A lone tryptophan sits on a helix in this portion of DNA gyrase subunit A from Nocardioides, with small hydrophobic and acidic residues nearby. The binder is an antibody Fv, numbered sequentially along its heavy and light chains. Every structure and every effect on binding described here comes from computation, not experiment.

Target: MKNRNPEVGPEEDLQDALRQVHIYAAIAAAASDAHAILDVMLSAADPEAANRALVDRYAFTEVQAWAVMDLQFRRLTAMDRAKIEQRRHELGERVKDLERQLGRA

Starting design: VH: EVQLVESGPGLVKPSETLSLTCTVSRFSDDLYLWTWIRQPPGKGLEWIGGIRNDGYTSYSSWAKSRVTISVDTSKNQFSLKLSSVTAADTAVYYCARLDFGLSSYGLFIGLWGQGTLVTVSS VL: DIQMTQSPSSLSASVGDRVTITCQSIKSSSIKFSGWYQQKPGKAPKLLIYEVDKLQSGVPSRFSGSGSGTDFTLTISSLQPEDFATYYCAGFDRSSRQLTFGQGTKVEIK

Predicted structure:
Amino acid sequence: MKNRNPEVGPEEDLQDALRQVHIYAAIAAAASDAHAILDVMLSAADPEAANRALVDRYAFTEVQAWAVMDLQFRRLTAMDRAKIEQRRHELGERVKDLERQLGRA
Amino acid sequence: EVQLVESGPGLVKPSETLSLTCTVSRFSDDLYLWTWIRQPPGKGLEWIGGIRNDGYTSYSSWAKSRVTISVDTSKNQFSLKLSSVTAADTAVYYCARLDFGLSSYGLFIGLWGQGTLVTVSS
Amino acid sequence: DIQMTQSPSSLSASVGDRVTITCQSIKSSSIKFSGWYQQKPGKAPKLLIYEVDKLQSGVPSRFSGSGSGTDFTLTISSLQPEDFATYYCAGFDRSSRQLTFGQGTKVEIK
Repeated sequence: MKNRNPEVGPEEDLQDALRQVHIYAAIAAAASDAHAILDVMLSAADPEAANRALVDRYAFTEVQAWAVMDLQFRRLTAMDRAKIEQRRHELGERVKDLERQLGRA
Repeated sequence: EVQLVESGPGLVKPSETLSLTCTVSRFSDDLYLWTWIRQPPGKGLEWIGGIRNDGYTSYSSWAKSRVTISVDTSKNQFSLKLSSVTAADTAVYYCARLDFGLSSYGLFIGLWGQGTLVTVSS
Repeated sequence: DIQMTQSPSSLSASVGDRVTITCQSIKSSSIKFSGWYQQKPGKAPKLLIYEVDKLQSGVPSRFSGSGSGTDFTLTISSLQPEDFATYYCAGFDRSSRQLTFGQGTKVEIK
């Protein structure tokens, strides 16, 4: 009987990486469509309405929509957009690596 | 994995500034809220505030007038300064990482430092 | 300011007992439950339950979480000697961007 899983550390890391991939997918999409994101924000009566509009328009989860709304304007420069895309790809590769460690890929 | 370690003086005089640093073993561009929490002896946990590595900050209502949290990504550190301290500020101070949930709309604290006691005394 | 109210503030229980701790918020649509945390004397807190009902890795299956709206519950199905600790809930208000802990529930040996 196994009463201990030596993979507990990698599983925690995987769940963390999956959460970050989820957030960065939305941030990357928003950064590539910033004018539309801003239009949604400017048309909304309040933050809850903006969240619902982003969820509806982009099929974001509420967590993703809040992350998009919390994005600092300075991250929309070409250099920071490139960093967002780079981080998104790195997190995707991290997930694949962790899945291999856990025997799932 | 990721480790959080608090450092700073354990004794601070009344009216002075409490200053702590949290060193993070892996400090990335991820959108965590790097946070400070304190616990006075024999009492409960009290959230102070936090910072994202892009500079975004959030503070508890009582902290806004006295607290500054800052981040230095080049050093893998974030810091707490609490001004005009009194005996009521004696507590164990924790740094922590506030994570996002996937299926809920809440945040949760997935990682905690070991804590450091700061005593405010003449 | 949001407020998370735990009940009871303390309890005494025997090994093997079923223990239930509740957490209630002054609720609005912007307040989200953050989770349940365990703290043993002299140690940092650790996460037990996140997203209402999800066990953190390494947490025994005797712990469970439930709840919705303003009312959340931590249950220990069969209390063990290592479970004598203080338990905290927390809530996060997306509108004010503030986190608040409950006052804590101390679980002691009867």

Each candidate is compared with the reference, the best design up to that point. The first reference is the starting design, which has no reliable placement on the target.

## Candidate 1: light 50

Light Y50N ranks worse than the reference. It replaces a framework aromatic ring with a small amide. Neither version docks convincingly, so no contact explains the difference.

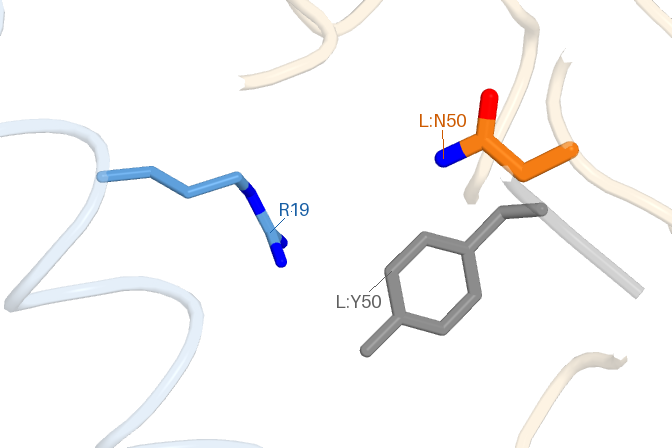
Light Y50N is shown with target R19, with the old side chain in gray, the new one in orange and target residues in blue. These views use one predicted model apiece and draw its polar contacts as dashes; a bond that most other predictions lack is treated as absent in the text.

## Candidate 2: heavy 26

With heavy R26Y, predicted affinity decreases. CDR-H1 trades a positive charge for a ring, and the binding mode stays uncertain.

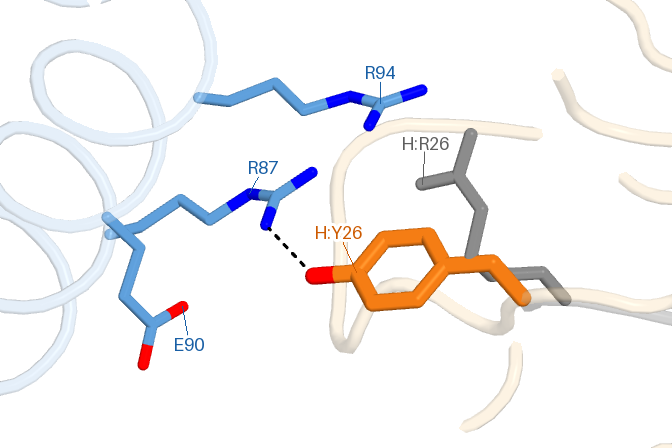
Heavy R26Y is shown with target R87, E90 and R94.

## Candidate 3: heavy 97

Heavy R97K weakens the modelled interaction. Lysine keeps the charge at the base of CDR-H3 but offers fewer hydrogen-bond donors. Without a dependable pose, the cause remains open.

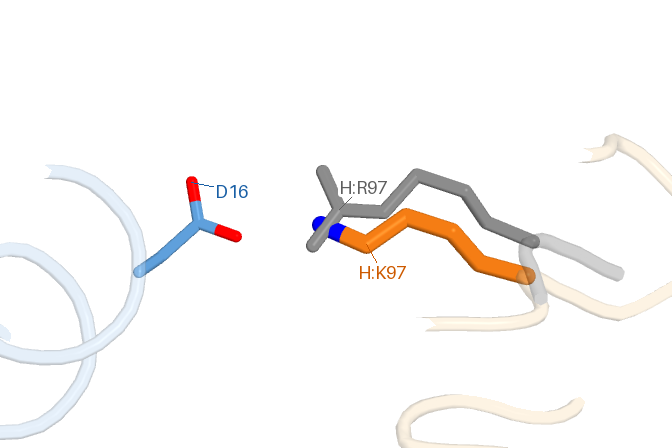
Heavy R97K is shown with target D16.

## Candidate 4: heavy 32

The candidate carrying heavy Y32K ranks worse. A flexible cation replaces a CDR-H1 ring, and the antibody still finds no settled position.

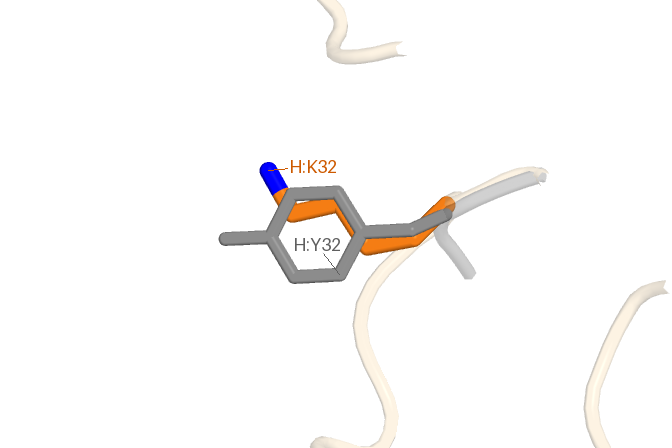
Heavy Y32K is shown with the old binder laid onto the new pose and no target residue close enough to draw.

## Candidate 5: heavy 108

Predicted affinity decreases with heavy F108S. The edit removes hydrophobic bulk from CDR-H3, but neither model is certain enough to tie the loss to a contact.

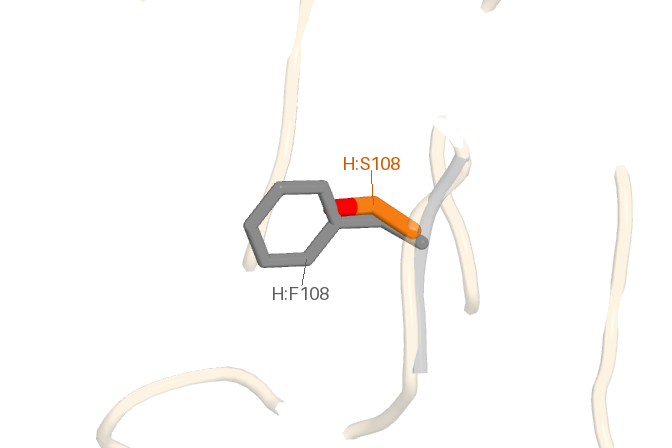
Heavy F108S is shown with the old binder laid onto the new pose and no target residue near enough to draw.

## Candidate 6: heavy 29

Heavy D29R also ranks worse. Reversing this CDR-H1 charge leaves the placement unresolved.

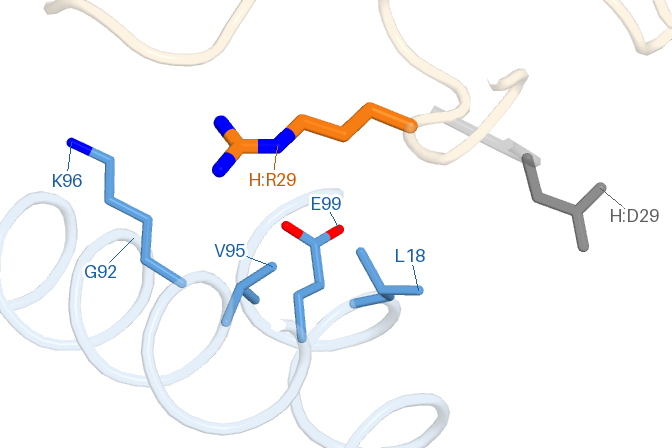
Heavy D29R is shown with target L18, G92, V95, K96 and E99, with the old binder laid onto the new pose.

## Candidate 7: heavy 32, 105 and 108

With heavy Y32N+Y105K+F108E, the modelled interaction gets weaker. Aromatic residues in CDR-H1 and CDR-H3 give way to polar or charged ones, and no reliable pose emerges. Their effects cannot be separated, and the starting design remains the reference.

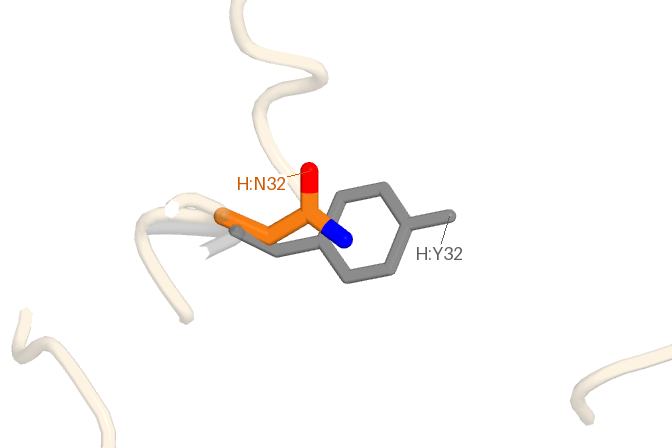
Heavy Y32N is shown with the old binder laid onto the new pose and no target residue within drawing range.

## Candidate 8: heavy 100

Heavy F100Y increases predicted affinity and becomes the reference. The antibody now takes up a defined position, with this CDR-H3 ring against target I23, V63 and A67. That nonpolar patch suits an aromatic side chain, but phenylalanine supplies the same ring. The added hydroxyl has no identified hydrogen-bond partner, so the contacts do not explain the preference for tyrosine.

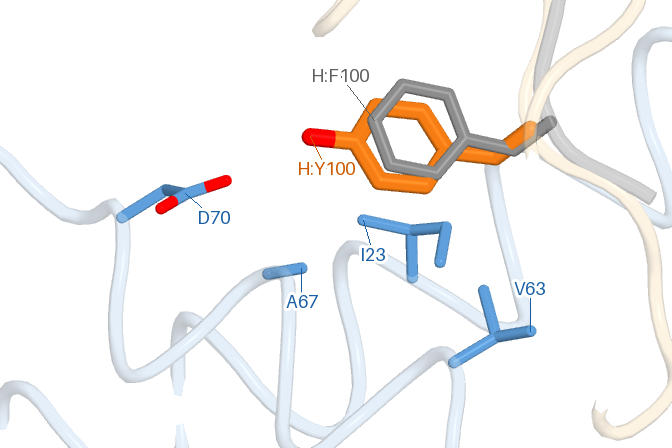
Heavy F100Y is shown with target I23, V63, A67 and D70.

## Candidate 9: heavy 32

Heavy Y32S ranks worse and is discarded. In the reference, this CDR-H1 tyrosine hydrogen-bonds to target D16 and lies against D16 and Q20, whereas serine makes no lasting contact. The hydrogen bond from the heavy D29 backbone to target Y24 disappears too, as does the salt bridge between heavy D99 and target R19. Serine keeps a hydroxyl but probably lacks the reach and surface to hold this region in place.

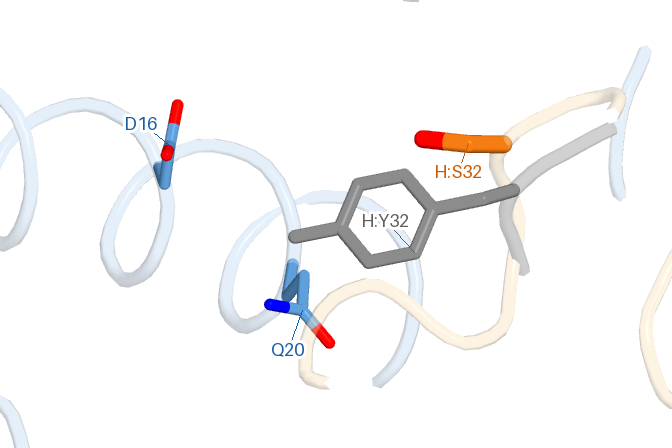
Heavy Y32S is shown with target D16 and Q20.

## Candidate 10: light 94

Light R94Y strengthens the modelled interaction and is carried forward. Both side chains at this CDR-L3 position rest on target W66, and a ring may fit the indole better than a flexible arginine does.

Contacts also shift elsewhere. Light S30 reaches target W66, and heavy S103 forms a backbone-to-backbone hydrogen bond with target V63. Heavy D54 loses its packing against target Q72 and its backbone hydrogen bond to R74. The gain may therefore partly reflect a repositioned antibody.

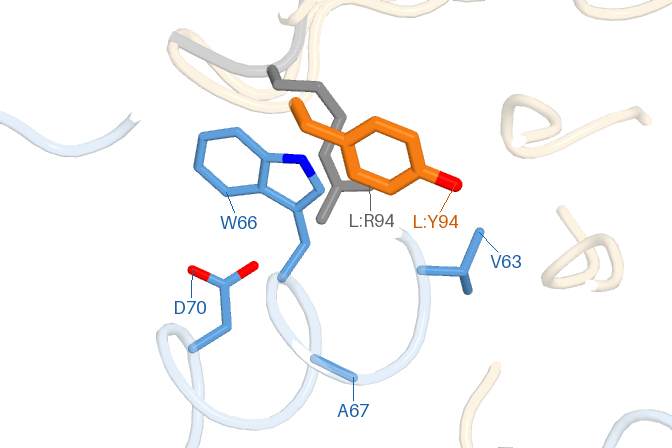
Light R94Y is shown with target V63, W66, A67 and D70.

## Candidate 11: heavy 54, 100 and 104

Predicted affinity decreases sharply with heavy D54E+Y100F+S104R, and the reference stands. Before the edits, heavy D54 in CDR-H2 only grazes target Q72, R74 and R75. Heavy Y100 lies against target I23 and V63, and heavy S104 against E62. Afterwards the model has no trustworthy pose, even though arginine might seem a good partner for E62. Reverting heavy 100 is a plausible cause given candidate 8, but the other edits may contribute.

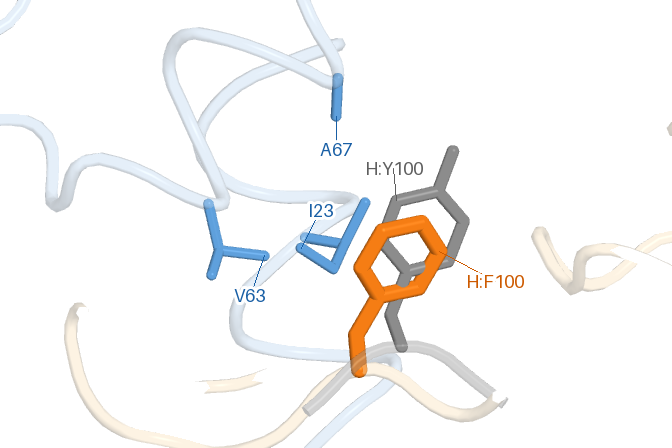
Heavy Y100F is shown with target I23, V63 and A67.

## Candidate 12: heavy 52, 102 and 105

Heavy R52F+L102F+Y105S ranks far better and becomes the reference. In CDR-H3, heavy F102 keeps the leucine's packing against target R19 and H22, extends it to L18, and adds backbone hydrogen bonds with H22 and T61. Heavy S105 sits against target W66, whereas the tyrosine only brushed V63. A larger ring at heavy 102 and less bulk at heavy 105 may let the loop seat more closely.

In CDR-H2, heavy F52 gives up the arginine's hydrogen bond to the target D70 backbone and makes only marginal contact with that residue. Heavy D54 gains a backbone hydrogen bond to target Q72 but approaches the like-charged D70. Light Y50 gains a hydrogen bond to target R19, while light S30 leaves W66. The improvement belongs to the edits as a set.

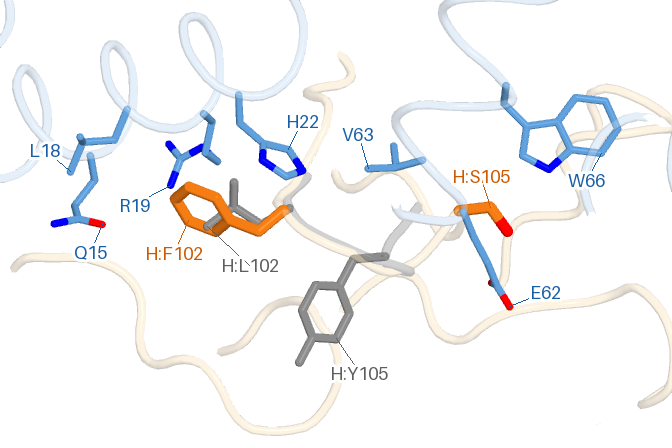
Heavy L102F+Y105S is shown with target Q15, L18, R19, H22, E62, V63 and W66.

## Candidate 13: heavy 102

With heavy F102E, the modelled interaction gets much weaker, and the edit is dropped. Glutamate forms a salt bridge with target R19 and keeps the backbone hydrogen bond to H22. However, it loses the packing against L18 and H22 and the backbone bond to T61. Light Q56 and S57 also lose their hydrogen bonds to target E12. Filling this site with a ring appears to matter more than pairing with its charge.

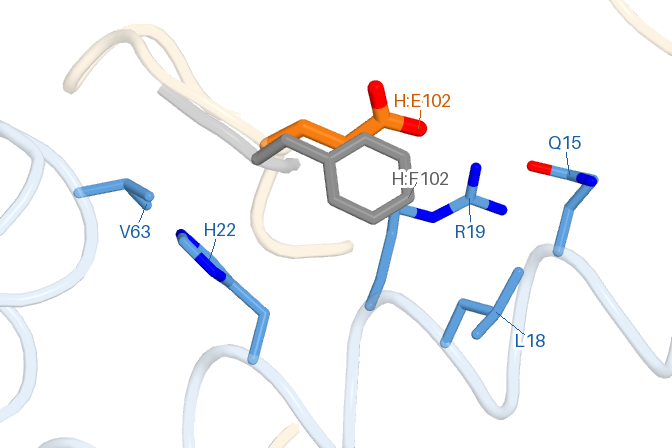
Heavy F102E is shown with target Q15, L18, R19, H22 and V63.

## Candidate 14: heavy 102 and 105, light 94

Heavy F102L+S105Y together with light Y94R ranks far worse and is set aside. Heavy L102 retains target R19 and H22 but loses L18 and the backbone hydrogen bonds. Heavy Y105 finds no consistent partner. Light R94 still touches target W66 but lacks the packing and hydrogen bond that tyrosine makes with D70 in the current reference.

Backbone hydrogen bonds from heavy L31 to target Q20, and from heavy S103 to target E62 and V63, also vanish. Heavy F52 is still present, so it cannot sustain the gain alone, but the cost of each reversion is unresolved.

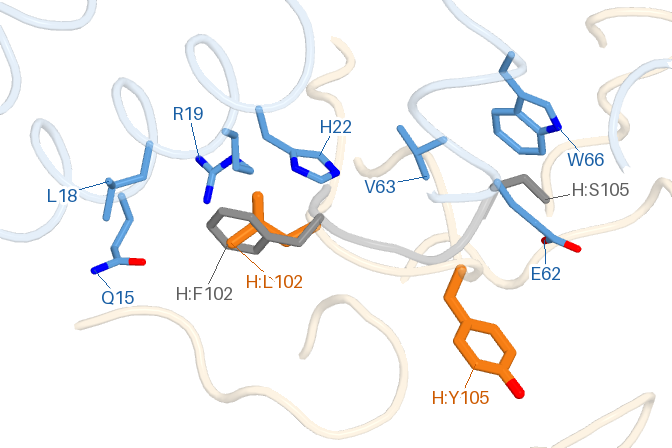
Heavy F102L+S105Y is shown with target Q15, L18, R19, H22, E62, V63 and W66.

## Candidate 15: light 94

Light Y94F decreases predicted affinity and is not kept. The ring stays against target W66, but the packing and hydrogen bond with D70 are lost, along with the backbone bond between heavy S103 and target E62. Since only the hydroxyl is removed, its link to D70 probably helps secure this part of the interface.

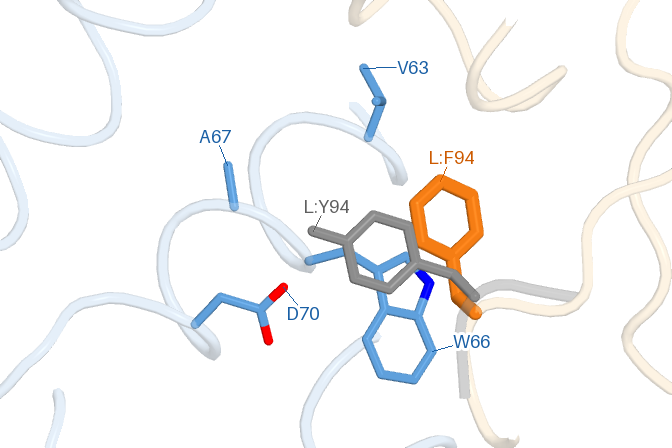
Light Y94F is shown with target V63, W66, A67 and D70.

## The resulting design

Candidate 12 is the best overall, carrying heavy R52F+F100Y+L102F+Y105S and light R94Y. It ranks far better than the start, and its interface is predicted with confidence.

Final design: VH: EVQLVESGPGLVKPSETLSLTCTVSRFSDDLYLWTWIRQPPGKGLEWIGGIFNDGYTSYSSWAKSRVTISVDTSKNQFSLKLSSVTAADTAVYYCARLDYGFSSSGLFIGLWGQGTLVTVSS VL: DIQMTQSPSSLSASVGDRVTITCQSIKSSSIKFSGWYQQKPGKAPKLLIYEVDKLQSGVPSRFSGSGSGTDFTLTISSLQPEDFATYYCAGFDYSSRQLTFGQGTKVEIK

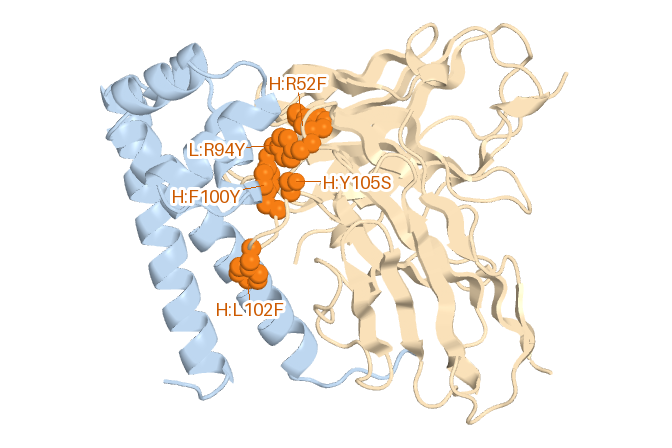
The whole final complex is shown with the target in pale blue, the binder in pale orange and the side chains that differ from the start as orange spheres.

## What the target wants

The predictions favor aromatic side chains against the target's helices. Tyrosine is preferred at heavy 100, over target I23, V63 and A67, and phenylalanine at heavy 102, against target L18, R19 and H22. Tyrosine also suits light 94, spanning target W66 and D70, and heavy 32, reaching target D16. A small residue at heavy 105 fits beside target W66, although neither it nor heavy F52 is tested alone.

Around this core, heavy L31 covers target I23, Y24 and I27, and heavy S103 pairs with the backbone of target E62 and V63. Heavy F108 and light Y50 lie against target R19. Salt bridges join heavy D30 to target R87, light K32 to target E62 and light R97 to target D70.

The models argue against removing the hydroxyl at heavy 100 or light 94, shrinking heavy 32 to serine, or trading the ring at heavy 102 for a salt bridge.